The target was a chemotaxis phosphatase CheX-like domain-containing protein from Thermodesulfobacteriota.

Target sequence: MRISMEELKSLVHSKVTETLEETLENMAFISIEECSKEEASELEQDFLGVNLLVTEPALFEIHLNISKELLFQLAENMYAMDRDELDEQLIKDLLAEILNTSAGLFMTAILPPEKHFTLGLPELTDGISNNNDDAELKFYYIAEDCPLTVEIMAADTDSLKSLFNN

Starting nanobody, numbered sequentially: QVQLVESGGGLVQAGGSLRLSCVVSGSIFGIYRMGWYRQAPGKQRELVAAINFGGKTKYVDSVKGRFTISKDNAKKTVYLQMNSLKPEDTADYFCNLWELSRNYGDVWGQGTQVTVSS

All structures and outcomes below were predicted by a computational model and were not verified by experiment.

## Mutant 1

The binder received p.Phe53Ser/p.Trp98Phe/p.Asp106Thr. In CDR2, Phe53 had grazed target Met78. In CDR3, Trp98 had hydrogen-bonded to target Glu22 and rested against Thr23, Asn26, Met27 and Thr101, while Asp106 lay near the like charge of that glutamate.

With these mutations, the complex was predicted to be far less stable. No reliable pose emerged. Phenylalanine lacks tryptophan's ring NH, a loss that may have outweighed any relief of charge repulsion.

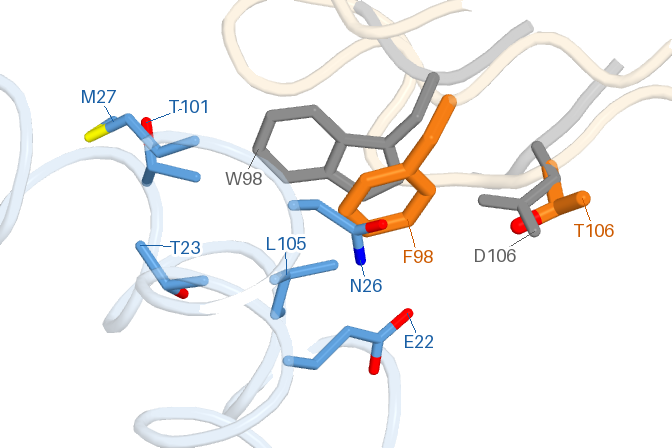
The p.Trp98Phe/p.Asp106Thr sites, with old side chains in gray, new ones in orange, and target residues including Glu22, Asn26 and Met27 in blue. Dashes in these pictures mark polar contacts in a single prediction; only those that persist from model to model count as bonds in the text.

## Mutant 2

This mutant carried p.Lys56Trp/p.Arg102Phe. Binder Lys56 in CDR2 had lain against target Phe29 and Asn77, and Arg102 in CDR3 had brushed target Asn100 and Leu119.

The prediction was that the pair greatly weakened binding. The binder could not be placed with confidence. Tryptophan may have been too bulky beside target Phe29, though neither mutation was tested alone.

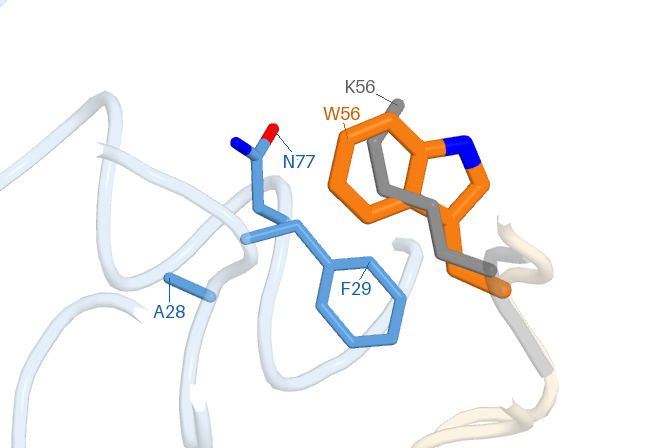
The p.Lys56Trp site with target Ala28, Phe29 and Asn77.

## Mutant 3

The binder was changed by p.Lys56Ala/p.Arg102Ile/p.Tyr104Ile. Lys56 and Arg102 had the contacts just described, and Tyr104 in CDR3 had covered target Gly104 and Phe117.

What followed for modelled binding was severe impairment, with no dependable pose. A flat ring can lie close over a helix at a glycine, and branched isoleucine was perhaps a poor substitute.

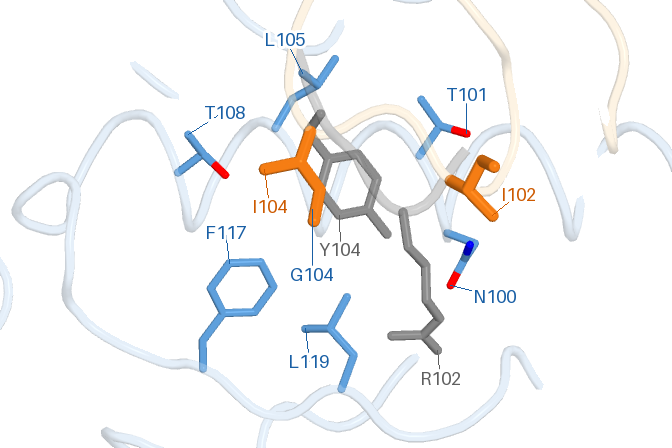
The p.Arg102Ile/p.Tyr104Ile sites with target Asn100, Gly104, Phe117 and Leu119.

## Mutant 4

The mutations were p.Phe53Ile/p.Leu100Ser. Binder Phe53 had only skimmed target Met78, whereas Leu100 in CDR3 had sat against target Met27, Glu97 and Thr101.

Once the binder acquired them, the complex was predicted to be more stable, and this became the parent sequence. Ile53 remained peripheral, and Ser100 kept the contact with target Thr101. Binder Ile31 left target Tyr79 for Met27 and Glu97, Trp98 lost target Thr23, and Asp106 no longer lay near target Glu22. A smaller residue at 100 may have let Ile31 settle onto the surface that leucine had covered.

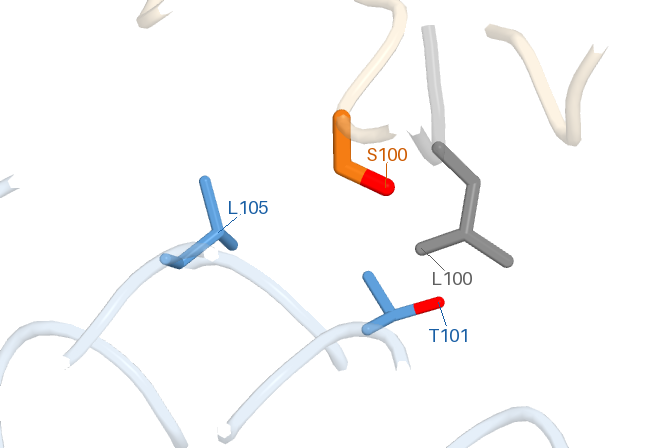
The p.Leu100Ser site with target Thr101 and Leu105.

## Mutant 5

The parent sequence received p.Ile31Asn/p.Trp98Lys. Ile31 in CDR1 had touched target Met27, Met78 and Glu97. Trp98 had hydrogen-bonded to target Glu22 while covering Asn26, Met27 and Thr101.

The model suggested that these mutations weakened binding. Asn31 kept target Met78 and hydrogen-bonded to Glu97, but Lys98 retained only target Asn26. Binder Tyr104 gained contacts with target Asn26, Met27 and Thr101, apparently without making up for the broad tryptophan ring and its hydrogen bond.

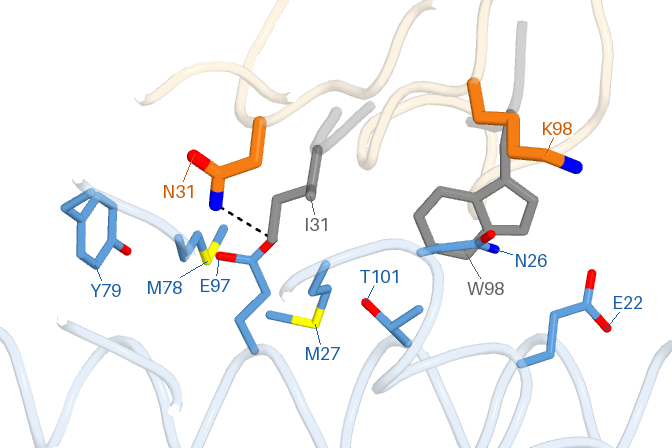
The p.Ile31Asn/p.Trp98Lys sites with target Glu22, Asn26, Met27, Met78 and Glu97.

## Mutant 6

CDR2 was changed by p.Ala50Phe/p.Gly54Pro/p.Thr57Tyr. Ala50 had rested on target Phe29, which Thr57 scarcely reached, and Gly54 had formed a backbone-to-backbone hydrogen bond with target Met78.

The computed result was a large impairment of binding, without a trustworthy pose. Proline has no backbone NH and restricts loop shape, so it may have disrupted that bond. The added rings could also have crowded target Phe29.

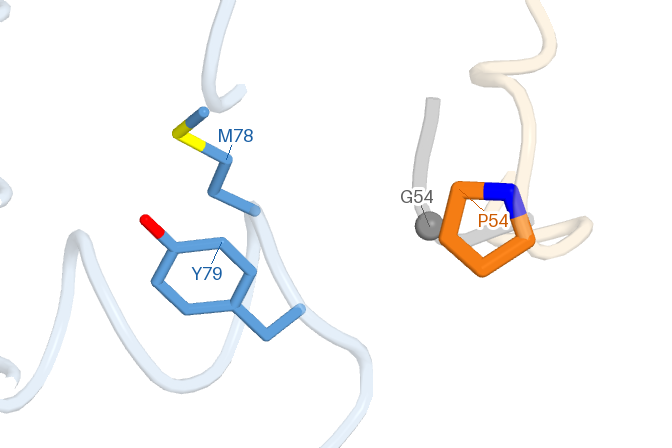
The p.Gly54Pro site with target Met78 and Tyr79.

## Mutant 7

This mutant carried p.Arg33Asn/p.Thr57Ser/p.Ser100Phe. Arg33 in CDR1 had hydrogen-bonded to target Asn26 and lain along it and Phe29. Thr57 had grazed target Phe29, and Ser100 had touched target Thr101.

With this set, the expected complex was much less stable, and its geometry was uncertain. Phenylalanine returned bulk to position 100, possibly displacing binder Ile31, but its effect could not be separated from the others.

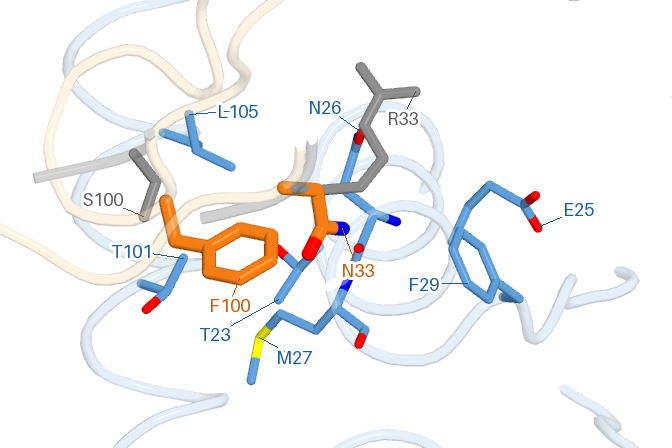
The p.Arg33Asn/p.Ser100Phe sites with target Asn26, Phe29 and Thr101.

## Mutant 8

The mutations were p.Asn52Thr/p.Trp98Lys. Asn52 in CDR2 had hydrogen-bonded to the target backbone at Met27 and Asn77 and leaned on Phe29. Trp98 had spanned target Glu22, Asn26, Met27 and Thr101.

The prediction was that they weakened binding greatly. Thr52 kept target Phe29 but bonded to the Met78 backbone instead, and Lys98 hardly reached target Asn26. The drop exceeded that of mutant 5, which shared Lys98, suggesting that asparagine's bridge between target segments mattered.

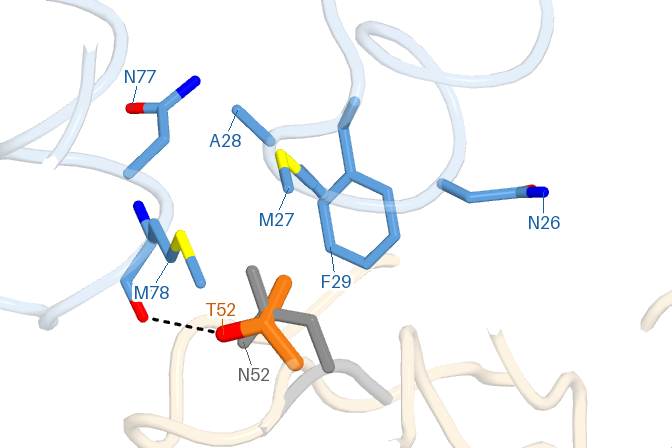
The p.Asn52Thr site with target Met27, Phe29, Asn77 and Met78.

## Mutant 9

The binder was changed by p.Ile31Asn/p.Lys56Gly. Ile31 had contacted target Met27, Met78 and Glu97, and Lys56 had contacted target Phe29 and Asn77.

There was about no net effect on predicted binding, and the parent sequence was kept. Asn31 hydrogen-bonded to target Glu97, while Gly56 made only glancing contacts. Binder Asn52 gained contact with target Met78, but Gly54 lost its backbone bond to it. Gains and losses may have cancelled, and Lys56 was evidently dispensable in this setting.

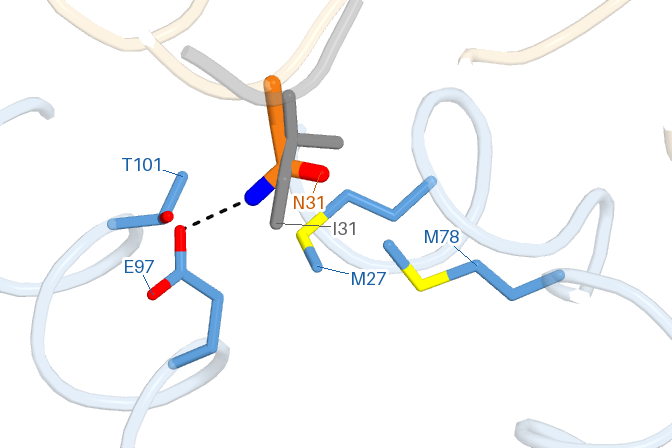
The p.Ile31Asn site with target Met27, Met78 and Glu97.

## Mutant 10

The parent sequence received p.Arg33Lys/p.Asn52Asp. Both old residues had flanked target Phe29, with Arg33 bonding to target Asn26 and Asn52 to the target backbone.

Given these mutations, the modelled complex was far less stable. No convincing pose was found. Aspartate lacks asparagine's hydrogen-bond donor and could have placed a negative charge against backbone carbonyls, although the lysine may also have contributed.

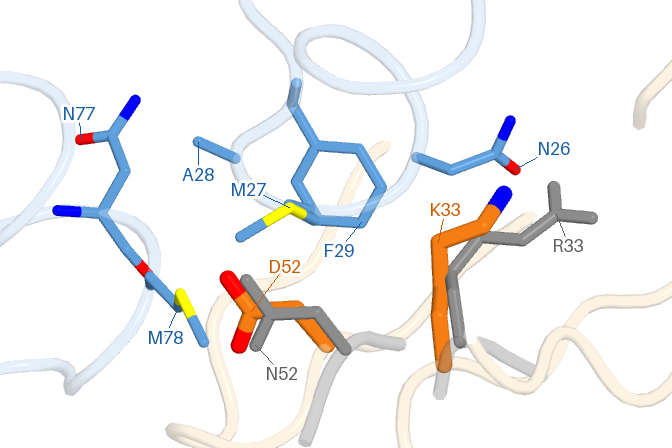
The p.Arg33Lys/p.Asn52Asp sites with target Asn26, Met27, Phe29 and Asn77.

## Mutant 11

This mutant carried p.Arg33Leu/p.Ile51Thr/p.Ser100Tyr. Arg33 had engaged target Asn26 and Phe29, Ile51 in CDR2 had brushed target Phe29, and Ser100 had met target Thr101.

The model indicated that the combination sharply weakened binding, and it left the pose unresolved. Leucine's side chain cannot hydrogen-bond to target Asn26, and a ring at binder position 100 may again have been too large.

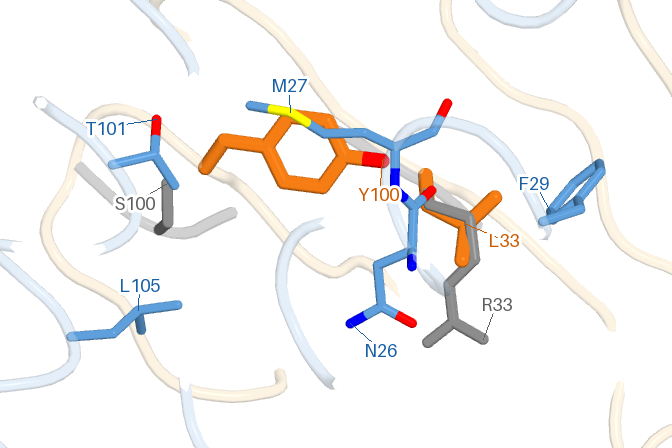
The p.Arg33Leu/p.Ser100Tyr sites with target Asn26, Phe29 and Thr101.

## Mutant 12

The binder was changed by p.Ile31Phe/p.Ala50Glu/p.Ser100Glu. Ile31 had sat against target Met27, Met78 and Glu97, Ala50 against target Phe29, and Ser100 against target Thr101.

What followed was a severe loss of predicted binding. Without a reliable pose the cause stayed open. Binder Glu100 might have repelled target Glu97, Glu50 might have buried a charge, or Phe31 might not have fitted.

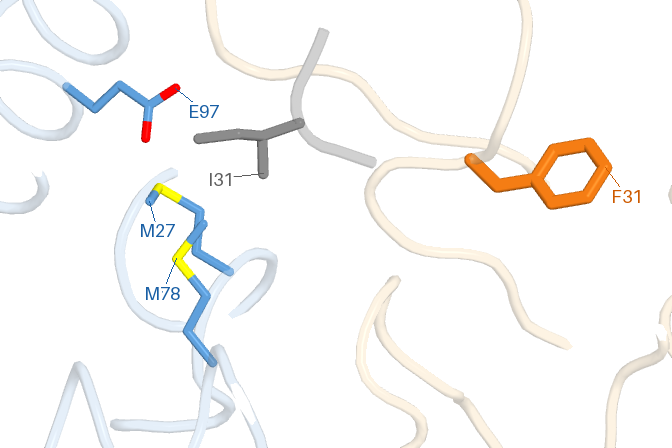
The p.Ile31Phe site with target Met27, Met78 and Glu97.

## Mutant 13

The mutations were p.Ile31Tyr/p.Lys56His/p.Trp98Leu. Ile31 and Trp98 had shared target Met27, Trp98 had bonded to target Glu22, and Lys56 had lain beside target Phe29 and Asn77.

With them in place, the complex was computed to be much less stable. New contacts could not be assigned. As with every earlier replacement of Trp98, losing its ring and NH was a plausible cause, as was extra bulk at binder position 31.

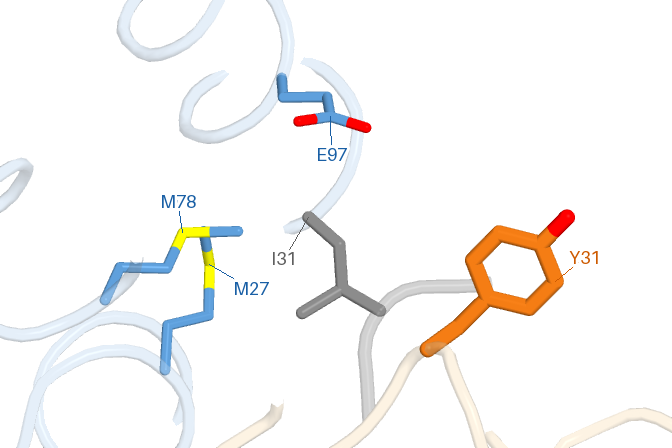
The p.Ile31Tyr site with target Met27, Met78 and Glu97.

## Mutant 14

The parent sequence received p.Gly54Ile/p.Ser100Gly. Gly54 had bonded to the backbone of target Met78, and Ser100 had touched target Thr101.

The pair was predicted to weaken binding greatly, and no credible pose emerged. Isoleucine may have obstructed the close backbone approach that glycine allowed, while glycine at 100 may have loosened CDR3.

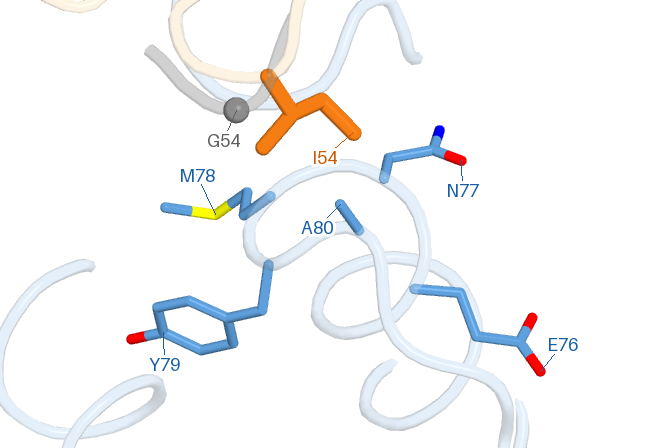
The p.Gly54Ile site with target Asn77, Met78 and Tyr79.

## Mutant 15

The binder was changed by p.Arg33Thr/p.Ser100Asn/p.Arg102Met. Arg33 had engaged target Asn26 and Phe29, Ser100 had rested on target Thr101, and Arg102 had no persistent target contact.

What followed for predicted binding was enhancement, and the mutations were kept. Thr33 hydrogen-bonded to the backbone of target Asn26 and stayed against Phe29. Asn100 hydrogen-bonded to target Glu97 and Thr101, while Met102 found no lasting partner. The new bonds from short polar side chains probably helped, even though binder Asp106 again lay near target Glu22.

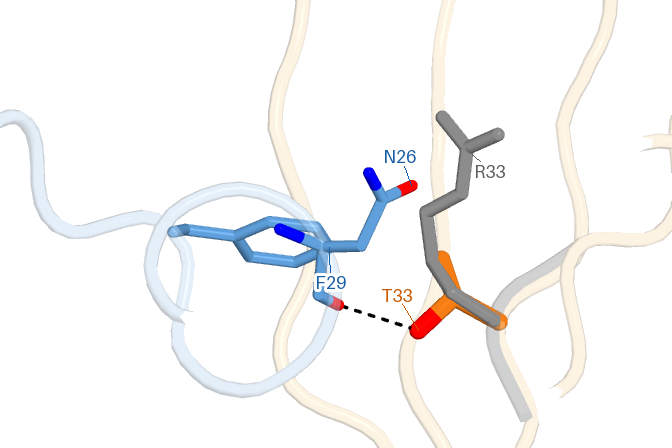
The p.Arg33Thr site with target Asn26 and Phe29.

## Final design

The best design was mutant 15, which differed from the start by p.Arg33Thr/p.Phe53Ile/p.Leu100Asn/p.Arg102Met. Its predicted binding was far better than the starting nanobody's, and its interface was modelled with moderate confidence.

Final sequence: QVQLVESGGGLVQAGGSLRLSCVVSGSIFGIYTMGWYRQAPGKQRELVAAINIGGKTKYVDSVKGRFTISKDNAKKTVYLQMNSLKPEDTADYFCNLWENSMNYGDVWGQGTQVTVSS

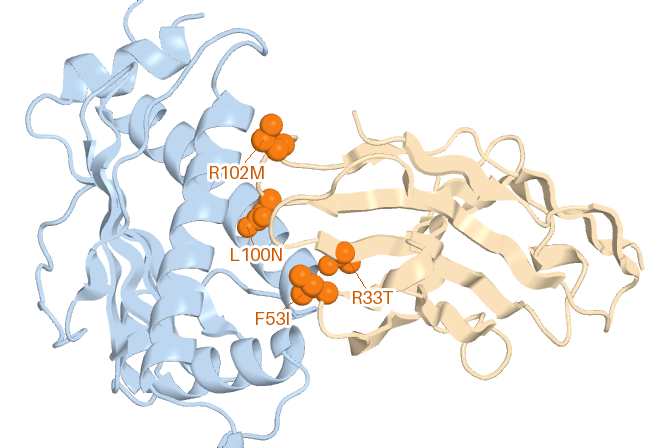
The final complex, with the target in pale blue, the binder in pale orange and side chains that differ from the start as orange spheres.

## What the predictions favored

Around target Phe29, the predictions favored a compact CDR2: small Ala50, Asn52 bridging the target backbone, and Gly54 bonding to target Met78. Binder Lys58, never varied, formed a salt bridge with target Glu25. In CDR3 they favored keeping aromatic rings, with Trp98 bonding to target Glu22 and Tyr104 ending up over target Gly104 and Leu105.

Short polar side chains suited binder position 100, facing target Glu97 and Thr101. The best design paired asparagine there with threonine at 33 and kept medium-sized Ile31 against the target methionines.

The predictions disfavored binders that replaced Trp98, Asn52 or Gly54, put aromatic rings at 31 or 100, added bulk or charge at 50, or used glutamate or glycine at 100. Every mutant combined mutations, so each of these preferences remained an inference.